The target is the cytotoxic translational repressor of a toxin-antitoxin stability system, or possibly one domain of it. Its binding site spans several strands carrying aromatic side chains, a helical flank rich in basic residues, and neighbouring loops, one of them strongly acidic.

Target sequence: MNHPHHPHHPYELRISKPVAESIRDLPAAARDELRAALMRAQADPLSWPQADRYDLDDTVRVVTTRTLVVHYALVPTSPHLWVFAITVL

The starting design is a helical minibinder of 93 residues: SAIDDVYAYLKKKYGDKFPTIKEAIEKVLKESTAEEAETAEGVKKIIEKVMKEIDKKGVKLSEKQKDKLEVFIKPLIGEYLGGYYSSKELLNQ

Computed backbone of the complex, before any changes:
């Protein structure tokens, strides 16, 4: 497993407008937890588990916080994360 | 570009089905509006139109293949119709 001990260019985080509107409606504590989790995804996109729903595709990851489940996709040829789904628990 | 990146991924995943999938996506997005891309309902309708167009062109996809494809149509909707935010916008609200 590679450790990030070189200068690292974080993945750009892109969020669809419908998902972003859902995030804006969250209580501040939930949004803060999600922000921290998404910053971790930008730094280490493979640190979050794969999703059974997407047949364990290695590019689709699930972010779980205390109150949220969020899915993102990693596009391997460009360092972008595409946040495409959010579920409030 | 983000469009080129998504299409490279789709080409890798869908192989010889990719040209038909790309054609279907582009046909539907040309007919779509930025207003449609602003809501979850509008995005869902765009995706349904893409799936219908793929089926019309004779490409068969399993339900899991449709679910995976849906994931990557959403960034394309954003790039073609301007329907996404960066992380900076999210954090500044």
């Amino acid at each position: 497993m590679n450790h990030p001990h070189h200068p690292h260019h974080p993945y750009e985080l892109r969020i669809s407008k419908p998902v972003a509107e859902s995030i804006r409606d969250l209580p501040a504590a939930a949004r803060d937890e999600l922000r921290a989790a998404l910053m971790r995804a930008q730094a280490d996109p493979l640190s979050w588990p794969q999703a059974d729903r997407y047949d364990l595709d290695d590019t689709v990851r699930v972010v779980t916080t205390r109150t949220l489940v969020v899915h993102y996709a990693l596009v391997p040829t460009s360092p972008h994360l595409w946040v495409f789904a959010i579920t409030v628990l | 570009s983000a469009i080129d990146d998504v299409y490279a991924y789709l080409k890798k995943k869908y192989g010889d089905k990719f040209p038909t999938i790309k054609e279907a996506i582009e046909k539907v997005l040309k007919e779509s509006t930025a207003e449609e891309a602003e809501t979850a309902e509008g995005v869902k309708k765009i995706i349904e139109k893409v799936m219908k167009e793929i089926d019309k062109k004779g490409v068969k996809l399993s339900e899991k293949q449709k679910d995976k494809l849906e994931v990557f149509i959403k960034p394309l909707i954003g790039e073609y119709l301007g329907g996404y935010y960066s992380s900076k916008e999210l954090l500044n609200q």

All structures and changes in binding described here come from computation, and none has been observed in an experiment.

At the start, the binder's fifth helix lies across target Tyr54, Trp82 and Phe84, while its first helix reaches target Asp57 and the loop around Thr77. Binder Tyr85 pairs its backbone with that of target Ile15, and the sixth helix rests against target Leu13, Ile15, Ile23 and Arg35.

D5P is predicted to be harmful relative to the starting design. In the binder's first helix, Asp5 hydrogen-bonds to target Thr77 and Ser78. Proline cannot make those side-chain bonds and tends to disturb a helix, and either could account for the result. The mutant has no reliable placement on the target, so its contacts are unknown.

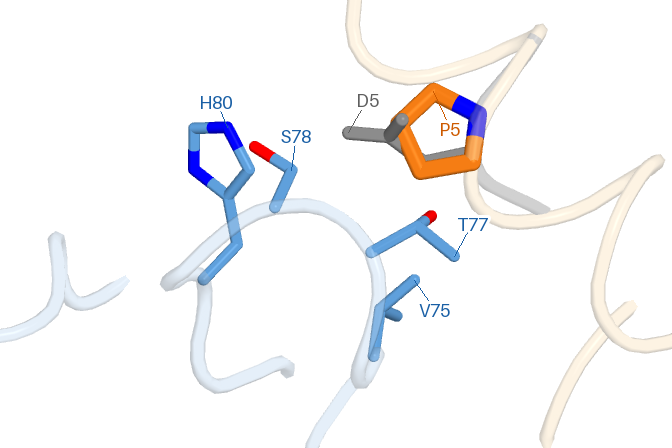
D5P overlaid on the earlier pose near target Val75, Thr77, Ser78 and His80, with the old side chain gray, the new one orange and target residues blue. Only one of the repeated predictions is pictured each time, with dashes for its possible hydrogen bonds; the description keeps to bonds found in a majority of the models.

For E79Q, the predicted effect is strongly negative. Binder Glu79, in the fifth helix, forms a salt bridge with target Arg14 and lies against target Trp82. Glutamine has nearly the same shape but no charge, which suggests that the charge pairing matters. The modelled complex is too uncertain to show what Gln79 does instead.

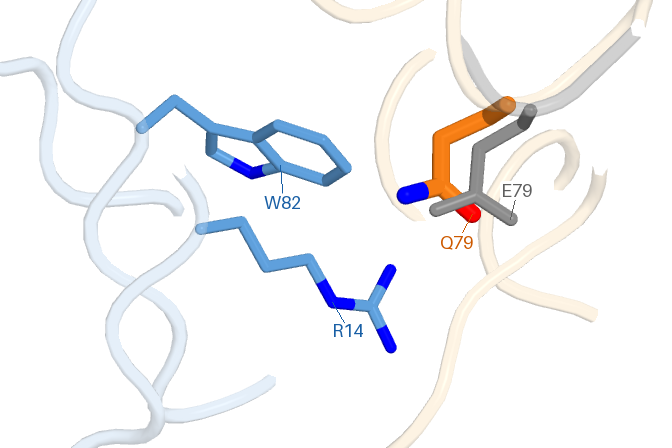
E79Q superimposed on the earlier pose, with target Arg14 and Trp82.

E38D/K74D/P75I comes out ahead in the prediction and becomes the running best. In the binder's third helix, Asp38 keeps the salt bridge to target Lys17. In the fifth, Lys74 leans on target Phe84 and bonds to its backbone, whereas Asp74 contacts and hydrogen-bonds to target Trp82. Ile75 sits against that tryptophan as the proline does, and binder Phe72 loses contact with target Ala73. Removing a helical proline and adding a bond to the tryptophan are both plausible benefits, but this design cannot separate the mutations.

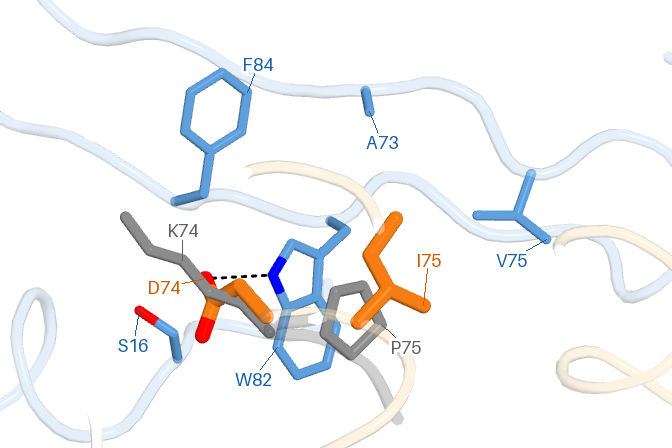
K74D and P75I among target Ser16, Ala73, Val75, Trp82 and Phe84.

D74E is predicted to be very helpful and is carried forward. Binder Glu74 keeps the contact and hydrogen bond with target Trp82 and also reaches target Ser16, so the extra methylene appears to let one side chain span both. Elsewhere, binder Ala40 settles against target Lys17 and Glu21, and binder Asp38 adds a backbone hydrogen bond to that lysine, although binder Asp67 leaves target Tyr54.

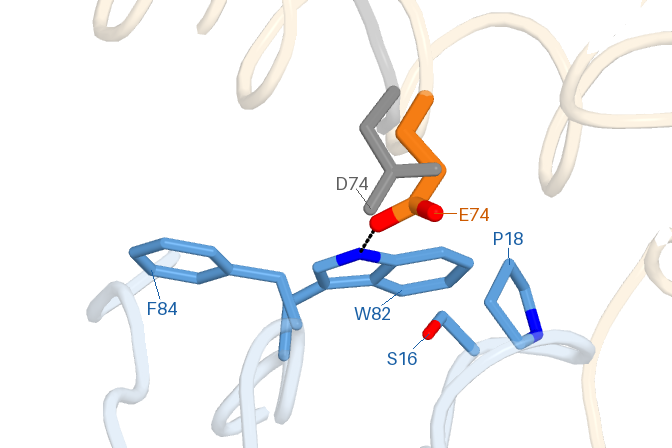
D74E beside target Ser16, Pro18, Trp82 and Phe84.

K68S/E74D/K88E comes out behind the running best in the prediction. Binder Lys68 only grazes target Tyr54 and Asp55, while Ser68 hydrogen-bonds to the tyrosine's backbone. Binder position 88 has no lasting contact with either side chain. Asp74 retains target Trp82 but gives up Ser16, and since this undoes the previous gain it is the likeliest cause.

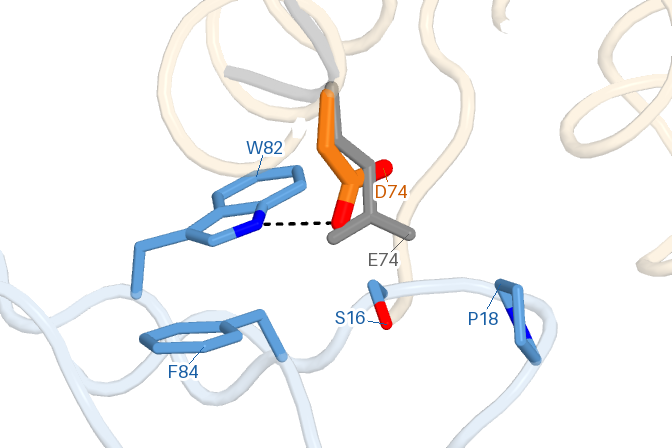
E74D with target Ser16, Pro18, Trp82 and Phe84.

The predicted effect of D38T/A40L/L91F is strongly negative. Binder Thr38 still touches target Lys17, but without the aspartate's salt bridge or backbone hydrogen bond. In the fourth helix, Ala40 fits against target Lys17, Pro18 and Glu21, whereas the bulkier leucine meets only Pro18. In the sixth, Phe91 gains target Arg31 and Leu38 but loses Ile15 and a backbone bond to Arg35. Binder Val43 and Lys44 also lose contacts, suggesting a loosened patch around target Lys17, though no single mutation can be blamed.

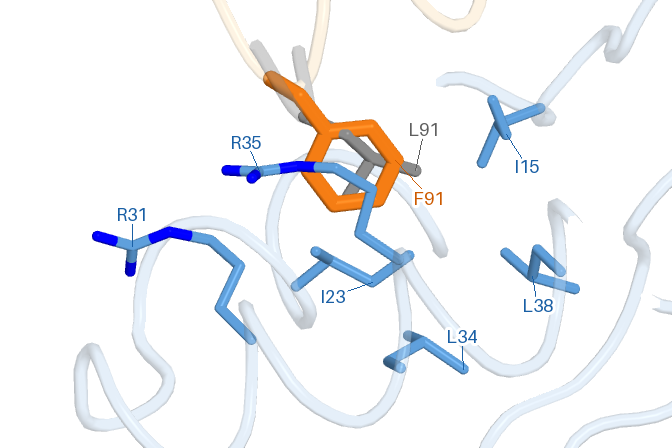
L91F surrounded by target Ile15, Ile23, Arg31, Leu34, Arg35 and Leu38.

E74Y is predicted to be very harmful. The binder's new tyrosine lies against target Ser16 and Phe84, abandoning the glutamate's contact and hydrogen bond with target Trp82. Binder Ala40 also comes away from target Lys17 and Glu21. Reaching the serine apparently does not suffice without the bond to the tryptophan.

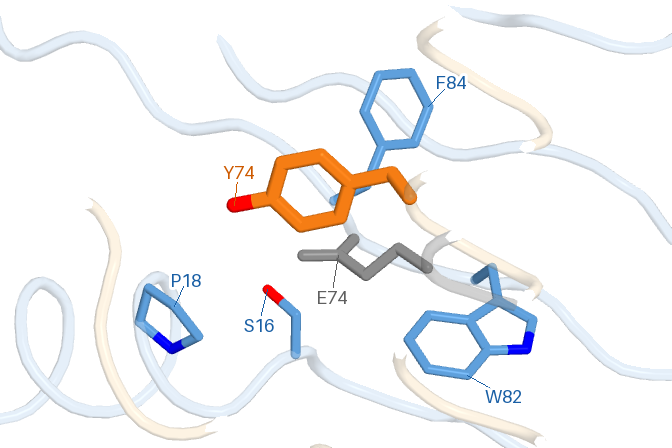
E74Y next to target Ser16, Pro18, Trp82 and Phe84.

With K13V, the design falls far behind in the prediction. Binder Lys13, in the first helix, has no persistent target contact in the running best, and valine merely brushes target Asp57, so direct contacts explain little. Losing a positive charge near the acidic loop may matter, as may valine's poor fit to helices. Along the same helix, binder Asp5 slips off target Val75 and Pro76.

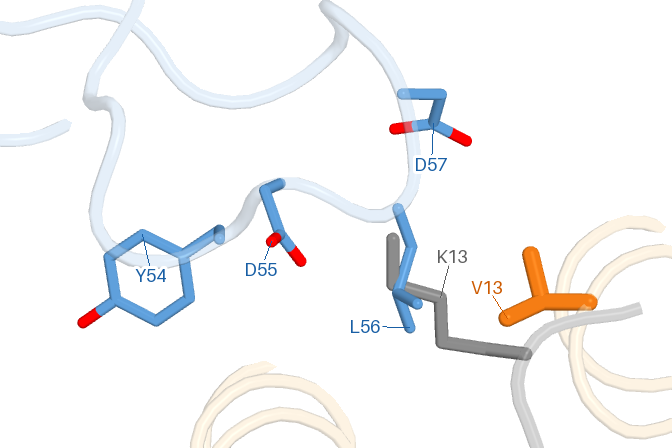
K13V near target Tyr54, Asp55, Leu56 and Asp57.

T39E is predicted to be harmless but offers no clear gain, and it is not kept. Thr39, in a binder loop, makes only glancing contact with target Lys17. Glutamate brings a negative charge near target Glu21, yet any repulsion seems small, perhaps because a loop side chain can turn toward solvent.

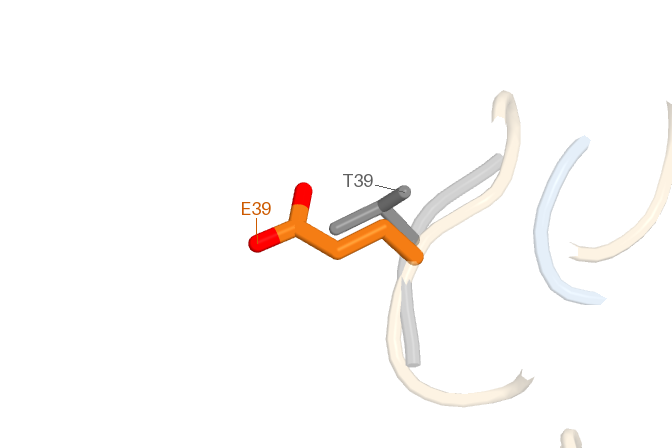
T39E on the binder, with no target residue near enough to be drawn.

For A37S/E74D/I75R, the predicted effect is large and negative. Ser37 loses the alanine's faint contact with target Lys17, and Asp74 again falls short of target Ser16. Binder Ile75 nestles against target Val75 and Trp82; arginine keeps the tryptophan and hydrogen-bonds to target His80, but leaves the valine and places a positive charge near target Arg14. That looks unfavourable, although the shorter acid at position 74 could explain much of the loss alone.

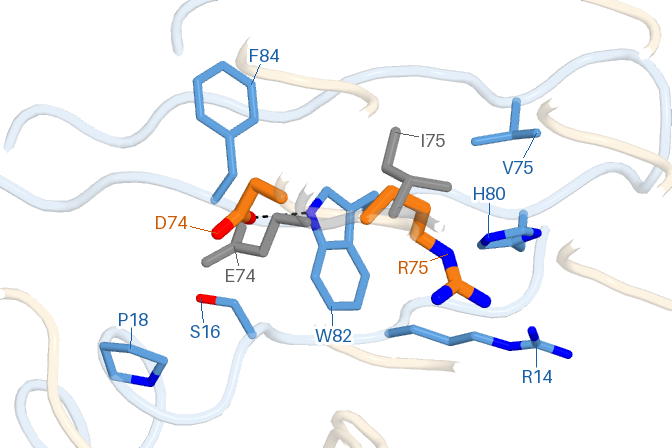
I75R and E74D among target Arg14, Ser16, Pro18, Val75, His80, Trp82 and Phe84.

E74V comes out behind in the prediction. Valine rests on target Phe84 and loses the glutamate's contacts with target Ser16 and Trp82. A short nonpolar side chain cannot accept a hydrogen bond from the tryptophan ring. Together with the aspartate and tyrosine results, this suggests that binder position 74 needs both reach and a well-placed acceptor.

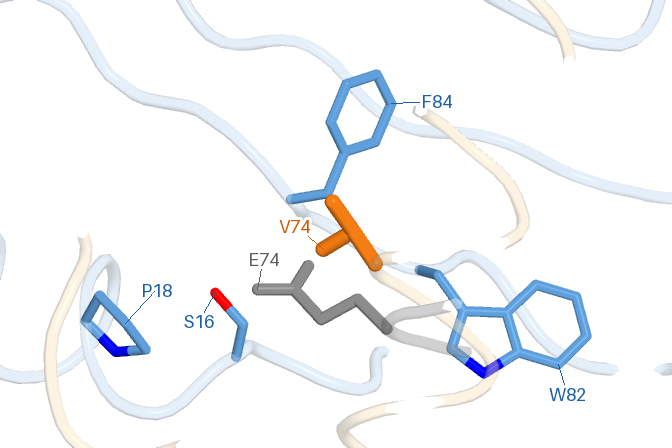
E74V alongside target Ser16, Pro18, Trp82 and Phe84.

S1N/G83S/Y85F is predicted to be strongly harmful. At the binder's amino terminus, Asn1 lacks the serine's backbone bond to target Thr77 and only skims Ser78. In the loop after the fifth helix, Ser83 replaces the glycine's light contacts with a backbone bond to target Lys17. Phe85 preserves the backbone pairing with target Ile15 but, having no hydroxyl, loses the hydrogen bond and contact with target Arg24. Binder Ala40 also parts from target Lys17 and Pro18. The share of each mutation is unresolved.

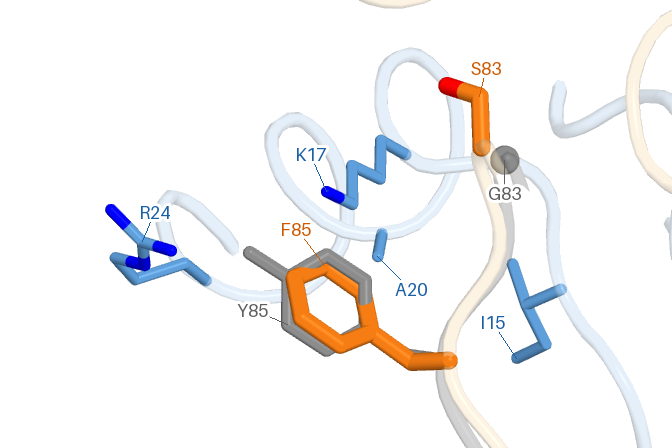
Y85F and G83S with target Ile15, Lys17, Ala20 and Arg24.

N92M comes out about level in the prediction, leaving the running best unchanged. Near the binder's carboxyl terminus, asparagine and methionine each make only marginal contact with target Arg35. The position seems too peripheral for this change in polarity to matter.

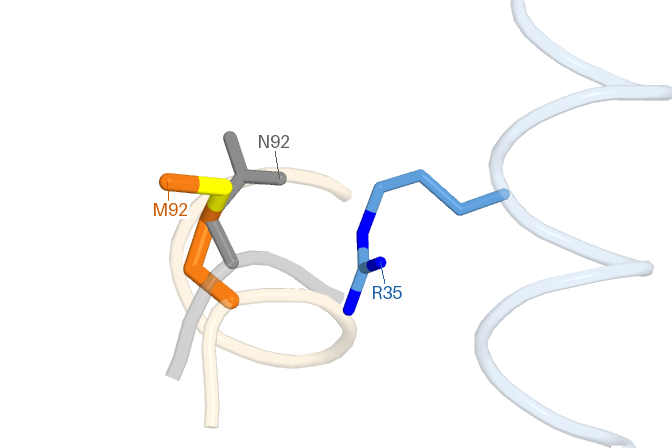
N92M beside target Arg35.

The predicted effect of K68W is negative. Where binder Lys68, in the fifth helix, lightly touches target Tyr54 and Asp55, tryptophan presses against both, but binder Glu74 loses target Ser16. A bulky ring by the acidic loop may shift the helix enough to cost a more useful contact further along.

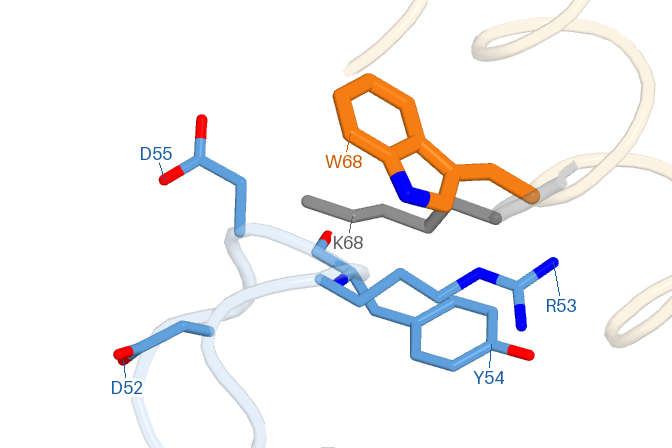
K68W near target Asp52, Arg53, Tyr54 and Asp55.

K68S is predicted to be helpful and joins the running best. In place of the lysine's slight contacts, serine sits against target Tyr54 and hydrogen-bonds to target Asp57. Binder Lys13 gains a salt bridge to target Asp55, while binder Lys64 and Asp67 meet target Arg53 and Tyr54, respectively. A small polar residue probably lets the binder close in on this loop. The result also suggests that the serine is not what holds back K68S/E74D/K88E.

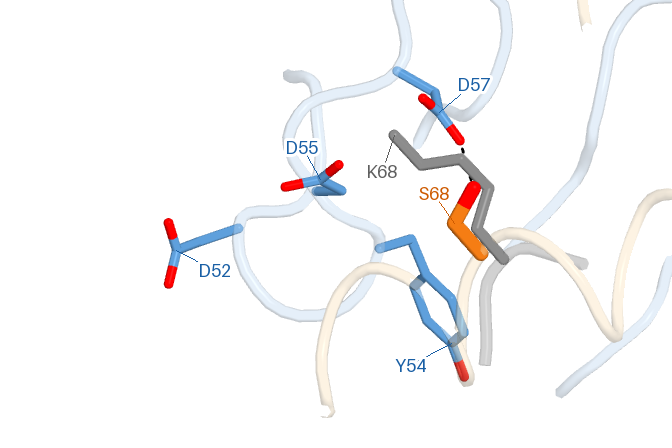
K68S near target Asp52, Tyr54, Asp55 and Asp57.

S87N comes out behind in the prediction and is dropped. In the binder's sixth helix, both serine and asparagine lie against target Leu13 and share a backbone hydrogen bond with it. The contacts do not explain the difference.

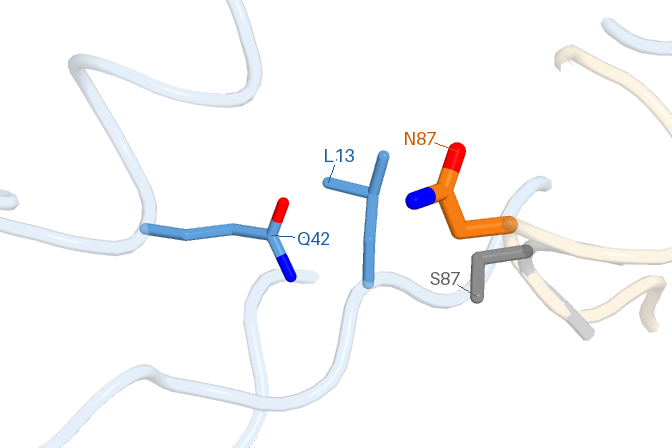
S87N with target Leu13 and Gln42.

The best design overall carries E38D/K68S/K74E/P75I relative to the start. It comes out far ahead of the starting design in the prediction, and its interface is modelled with confidence.

Final sequence: SAIDDVYAYLKKKYGDKFPTIKEAIEKVLKESTAEEADTAEGVKKIIEKVMKEIDKKGVKLSEKQKDSLEVFIEILIGEYLGGYYSSKELLNQ

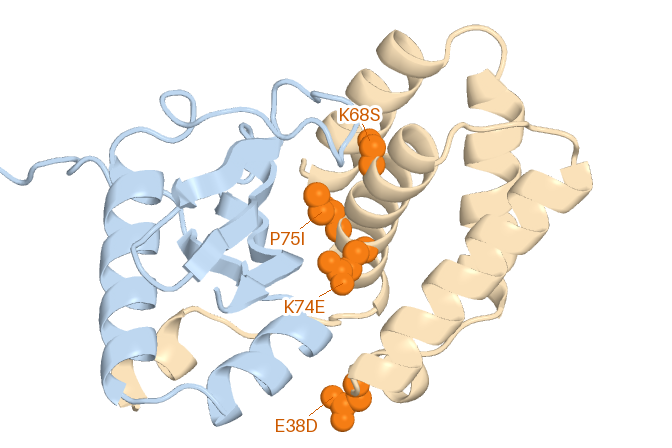
The whole final complex, with the target pale blue, the binder pale orange and side chains that differ from the start as orange spheres.

Against this target, the predictions favor a binder whose fifth helix fits closely around target Trp82. Glutamate is the best residue tried at binder position 74, bonding to that tryptophan while reaching target Ser16. Binder Glu79 supplies a negative charge for target Arg14, and nonpolar Ile75 covers target Val75 and Trp82, though its contribution is never isolated. Facing the target's acidic loop, the preference is for a small polar side chain at binder position 68 and for lysine at 13, which in the final model pairs with target Asp55 and Asp57.

Around this core, the predictions favor keeping binder Asp5 against target Thr77 and binder Ser87 against target Leu13. Combined mutations give weaker support for an acid at binder position 38, a small residue at 40 and tyrosine at 85, while positions 39 and 92 tolerate the changes tried. The binder changes predicted to be worth avoiding are proline at 5, valine at 13, a bulky ring at 68, a shorter or aromatic side chain at 74, loss of the charge at 79 and, less certainly, a positive charge at 75 beside target Arg14.